Interviewer: The target is 4-hydroxy-2-oxo-heptane-1,7-dioate aldolase from Alphaproteobacteria.

Target sequence: MTRRLSHALAEARTAGRPLLNGWMMTPEPAVLEALAAHDWDCLTLDLQHGQIDPTQARTLARTAAGLDLPLLARPAWNDMAQISRLLDDGFEGIICPMVNSAADARQLARAVHYAPSGERSYGPVRARAAYGADYWKESSDNLLVLAMIETREALEALPDILAVDGISGVYVGPADLSLTMIGQPTGEPTNPEVVAAVDRIRETAQAAGGFAAVHNLTPDHASKMAAKGWDMVTGPSDIALLSGASAAAVKQIRG

Starting nanobody, numbered sequentially along the chain: QVQLVESGGGLVQPGGSLRLSCVDSRSSISSFINNWYRQAPGKERELVAALARDGTANYADSVKGRFTISRDNAKNTVYLQMRDLKPEDTAVYYCNLPSNPFRPNEPWGQGTQVTVSS

The predicted pose of the binder on its target:
Amino acid sequence: MTRRLSHALAEARTAGRPLLNGWMMTPEPAVLEALAAHDWDCLTLDLQHGQIDPTQARTLARTAAGLDLPLLARPAWNDMAQISRLLDDGFEGIICPMVNSAADARQLARAVHYAPSGERSYGPVRARAAYGADYWKESSDNLLVLAMIETREALEALPDILAVDGISGVYVGPADLSLTMIGQPTGEPTNPEVVAAVDRIRETAQAAGGFAAVHNLTPDHASKMAAKGWDMVTGPSDIALLSGASAAAVKQIRG
Amino acid sequence: QVQLVESGGGLVQPGGSLRLSCVDSRSSISSFINNWYRQAPGKERELVAALARDGTANYADSVKGRFTISRDNAKNTVYLQMRDLKPEDTAVYYCNLPSNPFRPNEPWGQGTQVTVSS
Repeated sequence: MTRRLSHALAEARTAGRPLLNGWMMTPEPAVLEALAAHDWDCLTLDLQHGQIDPTQARTLARTAAGLDLPLLARPAWNDMAQISRLLDDGFEGIICPMVNSAADARQLARAVHYAPSGERSYGPVRARAAYGADYWKESSDNLLVLAMIETREALEALPDILAVDGISGVYVGPADLSLTMIGQPTGEPTNPEVVAAVDRIRETAQAAGGFAAVHNLTPDHASKMAAKGWDMVTGPSDIALLSGASAAAVKQIRG
Repeated sequence: QVQLVESGGGLVQPGGSLRLSCVDSRSSISSFINNWYRQAPGKERELVAALARDGTANYADSVKGRFTISRDNAKNTVYLQMRDLKPEDTAVYYCNLPSNPFRPNEPWGQGTQVTVSS
């Protein structure tokens, strides 16, 4: 039985902790294997700002399945064609960028779910092979569908976004949120207005019964967010981990 | 209307056993994830046991080895078998049968009280 994202969530919740989400910017199976050697609960492949195209994402999905590691994807945009292809390839979560209104959230929900709940076209060749012949009957109950809240407009629309059927919850993108609120694209903001907005997003989502997730850049910040009661926290990306370790190695060798 | 009815609670001495039951008026519990939560006085509600559709069970560390979640499809009933009960297990126990694990079901049932004392 392939370990599912819902299994990872049940494990995390009975342990009293958030899902720990890794972030991949590179298309390399070897990097995925290196991450999988450690206790990440799931990984997200970034097709928006990462160097991963849809064909490479499929290859990584095959690699992850062999390691029992559930995958999410951030698509390049709120695009039905890309989203449905990712889901057909067996991704169990979608983190959709720039969802600024209930209309955007409804567009996302239509892309993810089959009729009558949505408009996703039937053809889940890889997902059916990975999860069984009944995948189409159960997919809507096994998909984590997250609307990114990363603008002032999205923050204002938050209750309406959360009310859309077929949306699991929200994912905070602090860099763009900071950019639109205070003119600075800070990924780990300290500005009190932005910090309060991030806390309010979590509280509002959870009060509505929704899933609340947050992006982090460093282990220290991710650890602090984990202590605040988020359902999922994202740790440093593969590139950030490599860059940090490389810098430390050079410093140590050169003295 | 969906009604979740928990039963089987009561007063028990430390080291004792109880079996909680949860019956749902909906047609089939196998279509749902089966969860047991508990809430002690002054504490937040916590998930203590979860049973996935495929039968995979997960437990909070505080109850592992002592509690067993199961279901009987013929009786449309979810069980929580509790053994070696301790005073810290004192709480109201709730079942929760969501179809979607990422958005827990509402409403909750009334719960069943478990009290463990000498």

Designer: All structures here are predicted, and each outcome comes from comparing modelled interfaces rather than from measurement.

Interviewer: What does R53V in the binder's CDR2 do?

Designer: It underperforms the starting design in silico. R53 forms a salt bridge with the target's D141, whereas the short, neutral valine finds no lasting partner. The binder's R103 also loses its hydrogen bond to the backbone of target I167.

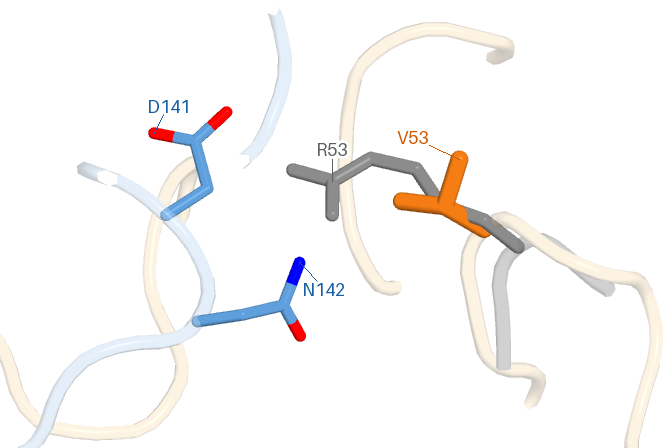
R53V beside target D141 and N142, with the old side chain gray, the new one orange and target residues blue. These views use one predicted model apiece and draw its polar contacts as dashes; the text goes by what most predictions agree on, which may be fewer bonds.

Interviewer: And T56V, in the same loop?

Designer: That is a predicted gain and becomes the running best. Threonine only grazes the target's H7, while valine rests against it, so a methyl probably suits that ring better than a hydroxyl. The binder's R103 adds contacts with target L162 and G210, though binder N58 leaves target T14.

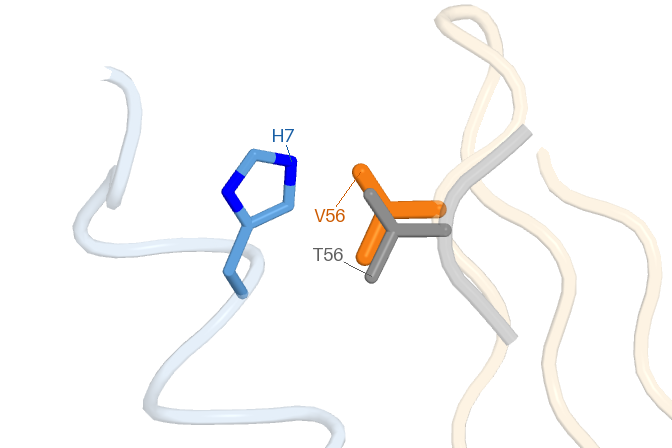
T56V beside target H7.

Interviewer: How about V56I together with R103Q in CDR3?

Designer: The candidate ranks lower. Isoleucine hardly reaches target H7. Arginine donates hydrogen bonds to the target backbone at L162, I167 and A208, and of these the shorter glutamine keeps only I167. Either substitution could be responsible.

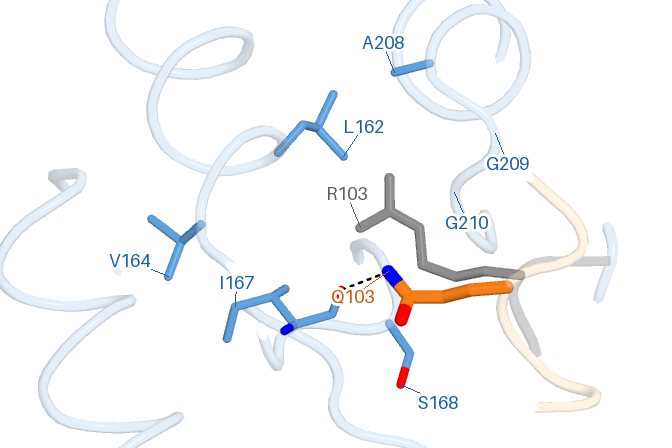
R103Q among target L162, I167, S168 and A208.

Interviewer: What happens with R53Y?

Designer: The calculation disfavors it. In the running best, R53 only brushes target D141 and N142. Tyrosine hydrogen-bonds to target R4, and binder N105 to the backbone of target Q206, but binder R103 loses target L162 and G210. Those losses may outweigh the new bonds.

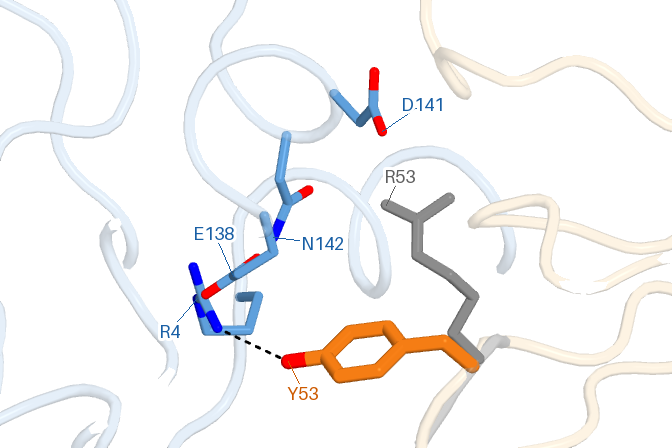
R53Y with target R4, E138, D141 and N142.

Interviewer: And F102I with N105S, both in CDR3?

Designer: A large predicted loss, and the binder can no longer be placed reliably. F102 normally nestles among target residues including L5, L9, L143, L144 and F211, while N105 lies against target G209. Isoleucine may be too small for that greasy pocket, but the pair doesn't separate the effects.

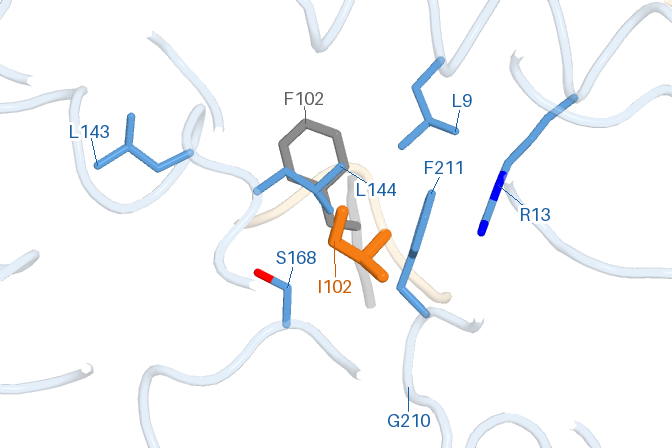
F102I with target L9, L143, L144 and F211.

Interviewer: What about N58S in CDR2 with P104L in CDR3?

Designer: This candidate ranks higher, so both substitutions carry forward. Serine stays against target A10 but gives up E11. Proline only skims target R13 and G209, whereas leucine leans on R13 and forms a backbone-to-backbone hydrogen bond with G209. Proline lacks an amide hydrogen and restricts the backbone, so its removal plausibly allows that bond, though serine may contribute to the gain too.

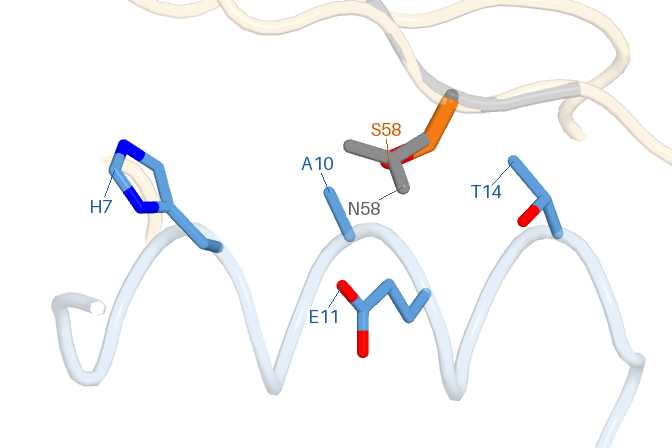
N58S beside target H7, A10, E11 and T14.

Interviewer: How does R53G fare on that background?

Designer: It ranks worse. Here arginine both lies against target D141 and pairs with its charge. Glycine has no side chain to do either.

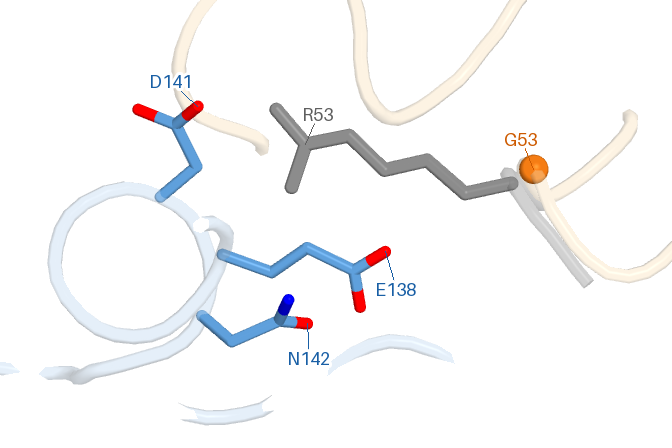
R53G near target E138, D141 and N142.

Interviewer: And R53Y combined with F102I?

Designer: It is strongly disfavored by the calculation, with no dependable binding arrangement. The pair removes both the salt bridge to target D141 and the aromatic ring in the pocket. Both candidates containing F102I fall sharply, which casts suspicion on it without isolating it.

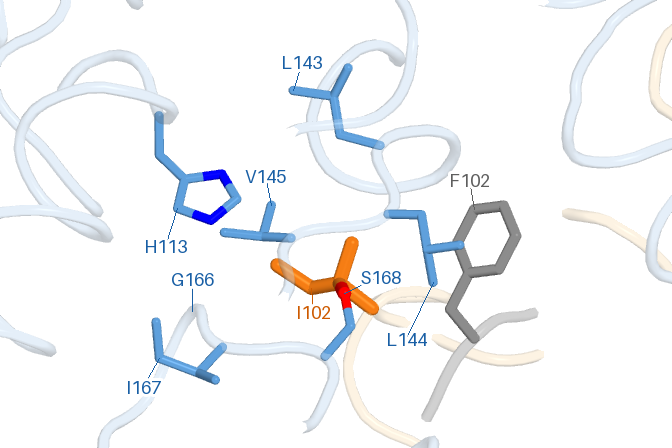
F102I with target L143, L144, I167 and S168.

Interviewer: What does Y59V in CDR2 change?

Designer: The ranking stays about level, and Y59 remains. Its backbone hydrogen bond to target T14 fades to a glancing contact, while binder A60 settles against T14, perhaps compensating.

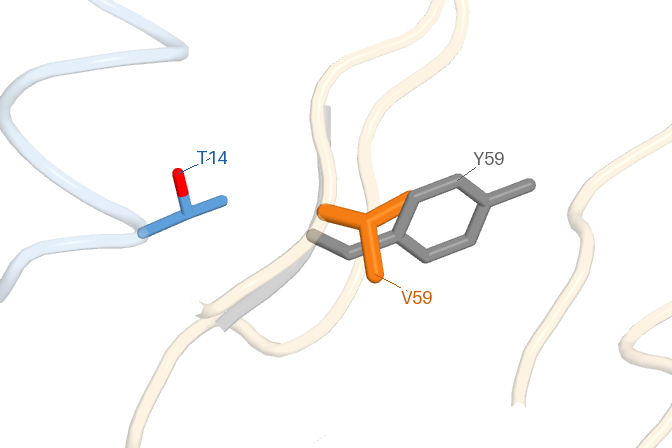
Y59V beside target T14.

Interviewer: How about S58D with L104Q?

Designer: The pair underperforms in silico. Glutamine preserves leucine's contacts with target R13 and G209. Aspartate still meets target A10, but also brings its negative charge close to target E11. Repulsion is the likelier cause, although neither substitution appears alone.

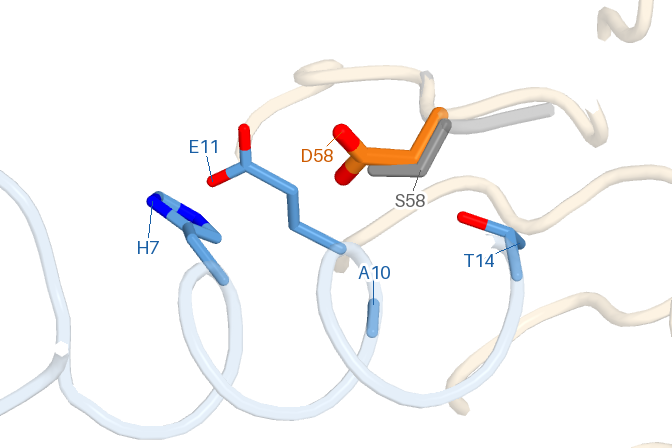
S58D beside target H7, A10, E11 and T14.

Interviewer: And N100K with P101W, in CDR3?

Designer: That ranks far lower, and the prediction settles on no trustworthy complex. In the running best, N100 sits at the edge of target S140 and D141, while P101 rests on target S6 and hydrogen-bonds through its backbone to target R13. Replacing rigid proline with bulky tryptophan might distort the loop beside binder F102, but there are no reliable new contacts to confirm that.

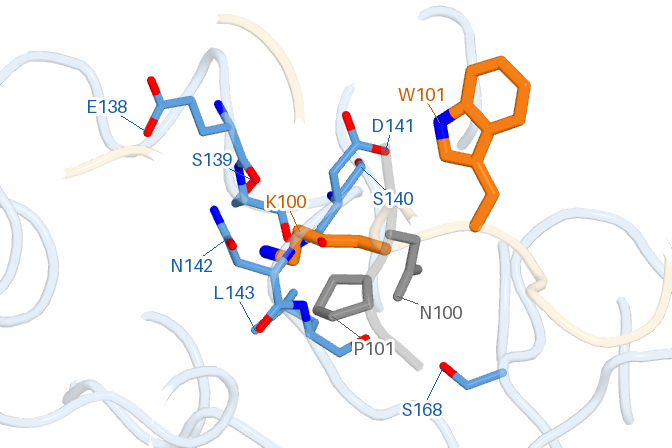
P101W and N100K, laid onto the earlier design's pose, with target S140, D141, N142 and L143.

Interviewer: What comes of A52L in CDR2 with F102W?

Designer: It outperforms the running best in silico and takes its place. Alanine scarcely meets target H7, whereas leucine reaches across H7 and A10. Tryptophan keeps phenylalanine's pocket contacts, adds target S168, and hydrogen-bonds to the target backbone at N142 and L143. Its large ring and NH donor seem suited to a greasy pocket edged by backbone. Binder P101 loses target S6, and the credit could belong to either substitution or both.

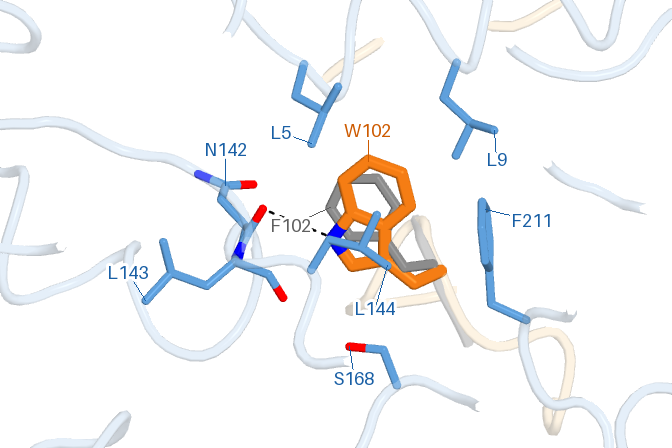
F102W among target L5, L9, N142, L143, L144, S168 and F211.

Interviewer: What about R53T with R103N?

Designer: A predicted loss. Threonine gives up the salt bridge to target D141. Asparagine loses the bonds to target L162, I167 and A208 and merely grazes G209. Both seem too short to stand in for arginine. Binder W102 also loses its bond to target N142, although P101 regains target S6.

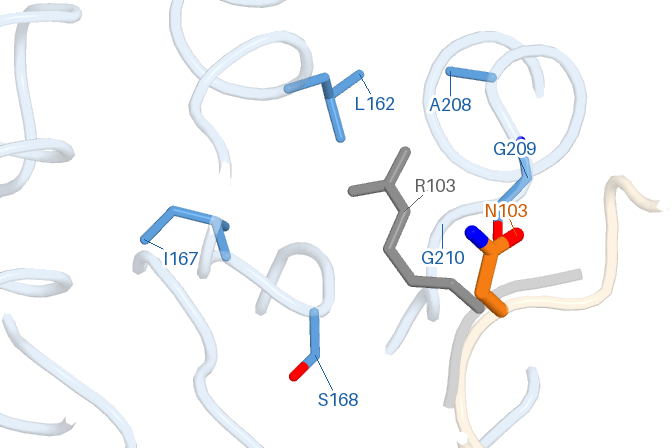
R103N with target L162, I167, A208 and G209.

Interviewer: And S99T in CDR3?

Designer: It makes no appreciable predicted difference, so serine stays. Either residue only brushes target D141. A new hydrogen bond between binder R53 and target N142 brings no evident benefit.

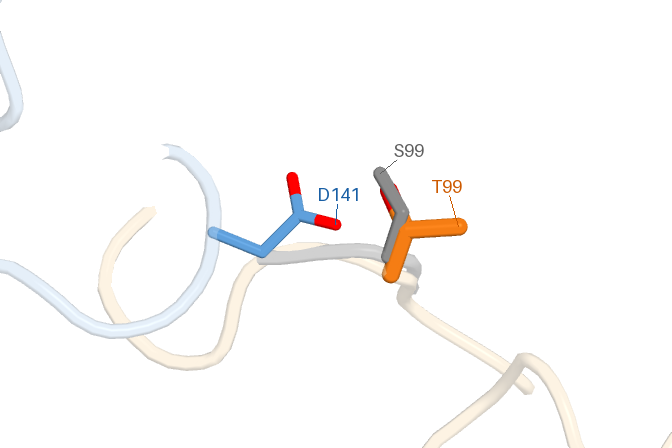
S99T near target D141.

Interviewer: How does D54N in CDR2 do with L104I?

Designer: The candidate ranks worse. Asparagine keeps aspartate's hydrogen bond to target H7, but isoleucine loses the backbone bond to target G209, possibly because branching near the backbone constrains the loop. Binder L52 also slips off target A10. New contacts from binder F32 to target S6 and N142, and from binder S58 to target E11, apparently don't compensate.

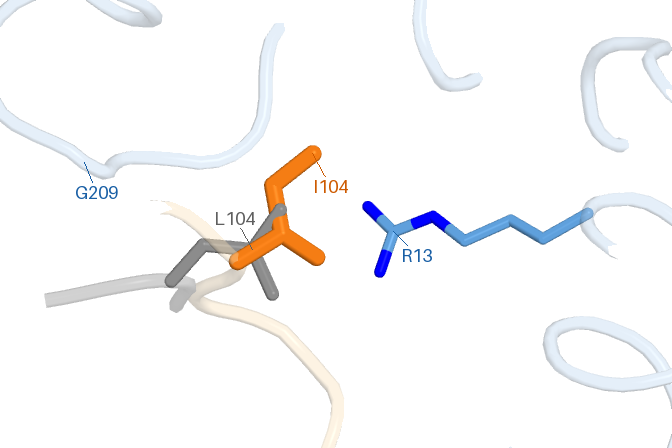
L104I beside target R13 and G209.

Interviewer: And S31T in CDR1 with L104G?

Designer: The calculation is essentially indifferent, and neither is kept. Binder position 31 has no lasting target contact either way. Glycine preserves the backbone bond to target G209, suggesting that this bond matters more than leucine's side chain.

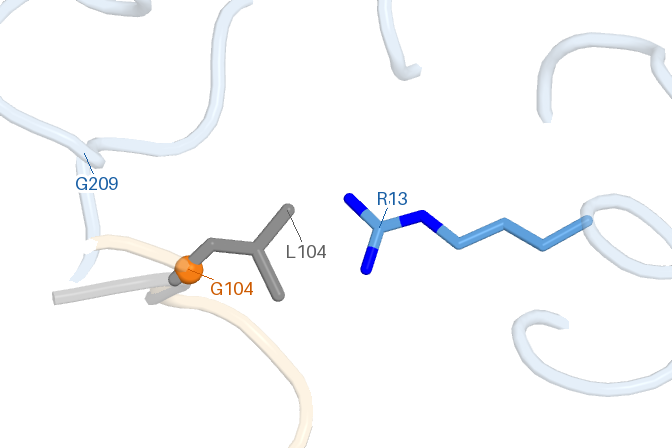
L104G beside target R13 and G209.

Interviewer: Which design ranks best overall?

Designer: The one carrying A52L, T56V, N58S, F102W and P104L. It ranks far higher than the start, with a confidently predicted interface.

Its sequence: QVQLVESGGGLVQPGGSLRLSCVDSRSSISSFINNWYRQAPGKERELVAALLRDGVASYADSVKGRFTISRDNAKNTVYLQMRDLKPEDTAVYYCNLPSNPWRLNEPWGQGTQVTVSS

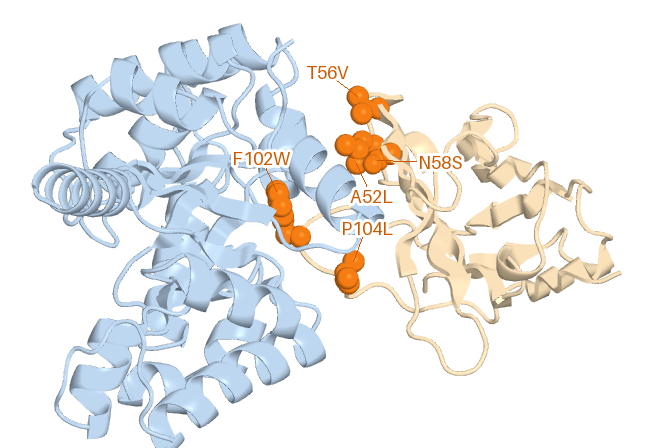
The final complex, with the target pale blue, the binder pale orange and side chains that differ from the start as orange spheres.

Interviewer: What does this target want from a binder?

Designer: The predictions favor a large aromatic at binder position 102, with tryptophan filling the target's leucine-rich pocket and bonding to its backbone. Beside it, they favor proline at 101, a long arginine at 103 to reach the target backbone, and a residue at 104 that allows the backbone bond to target G209, as leucine and glycine do.

Along the target helix bearing H7 and A10, the favored binder places nonpolar L52 and V56, a hydrogen-bonding D54 and a small, neutral S58, while its framework L47 rests on target R13 and T14. Arginine at 53 complements target D141 and outranks every replacement tried.

The predictions argue against shortening either arginine, a negative charge near target E11, isoleucine at 102 or 104, and bulkier residues at 100 and 101. Apart from position 53, these cautions come from paired substitutions, so individual blame remains an inference.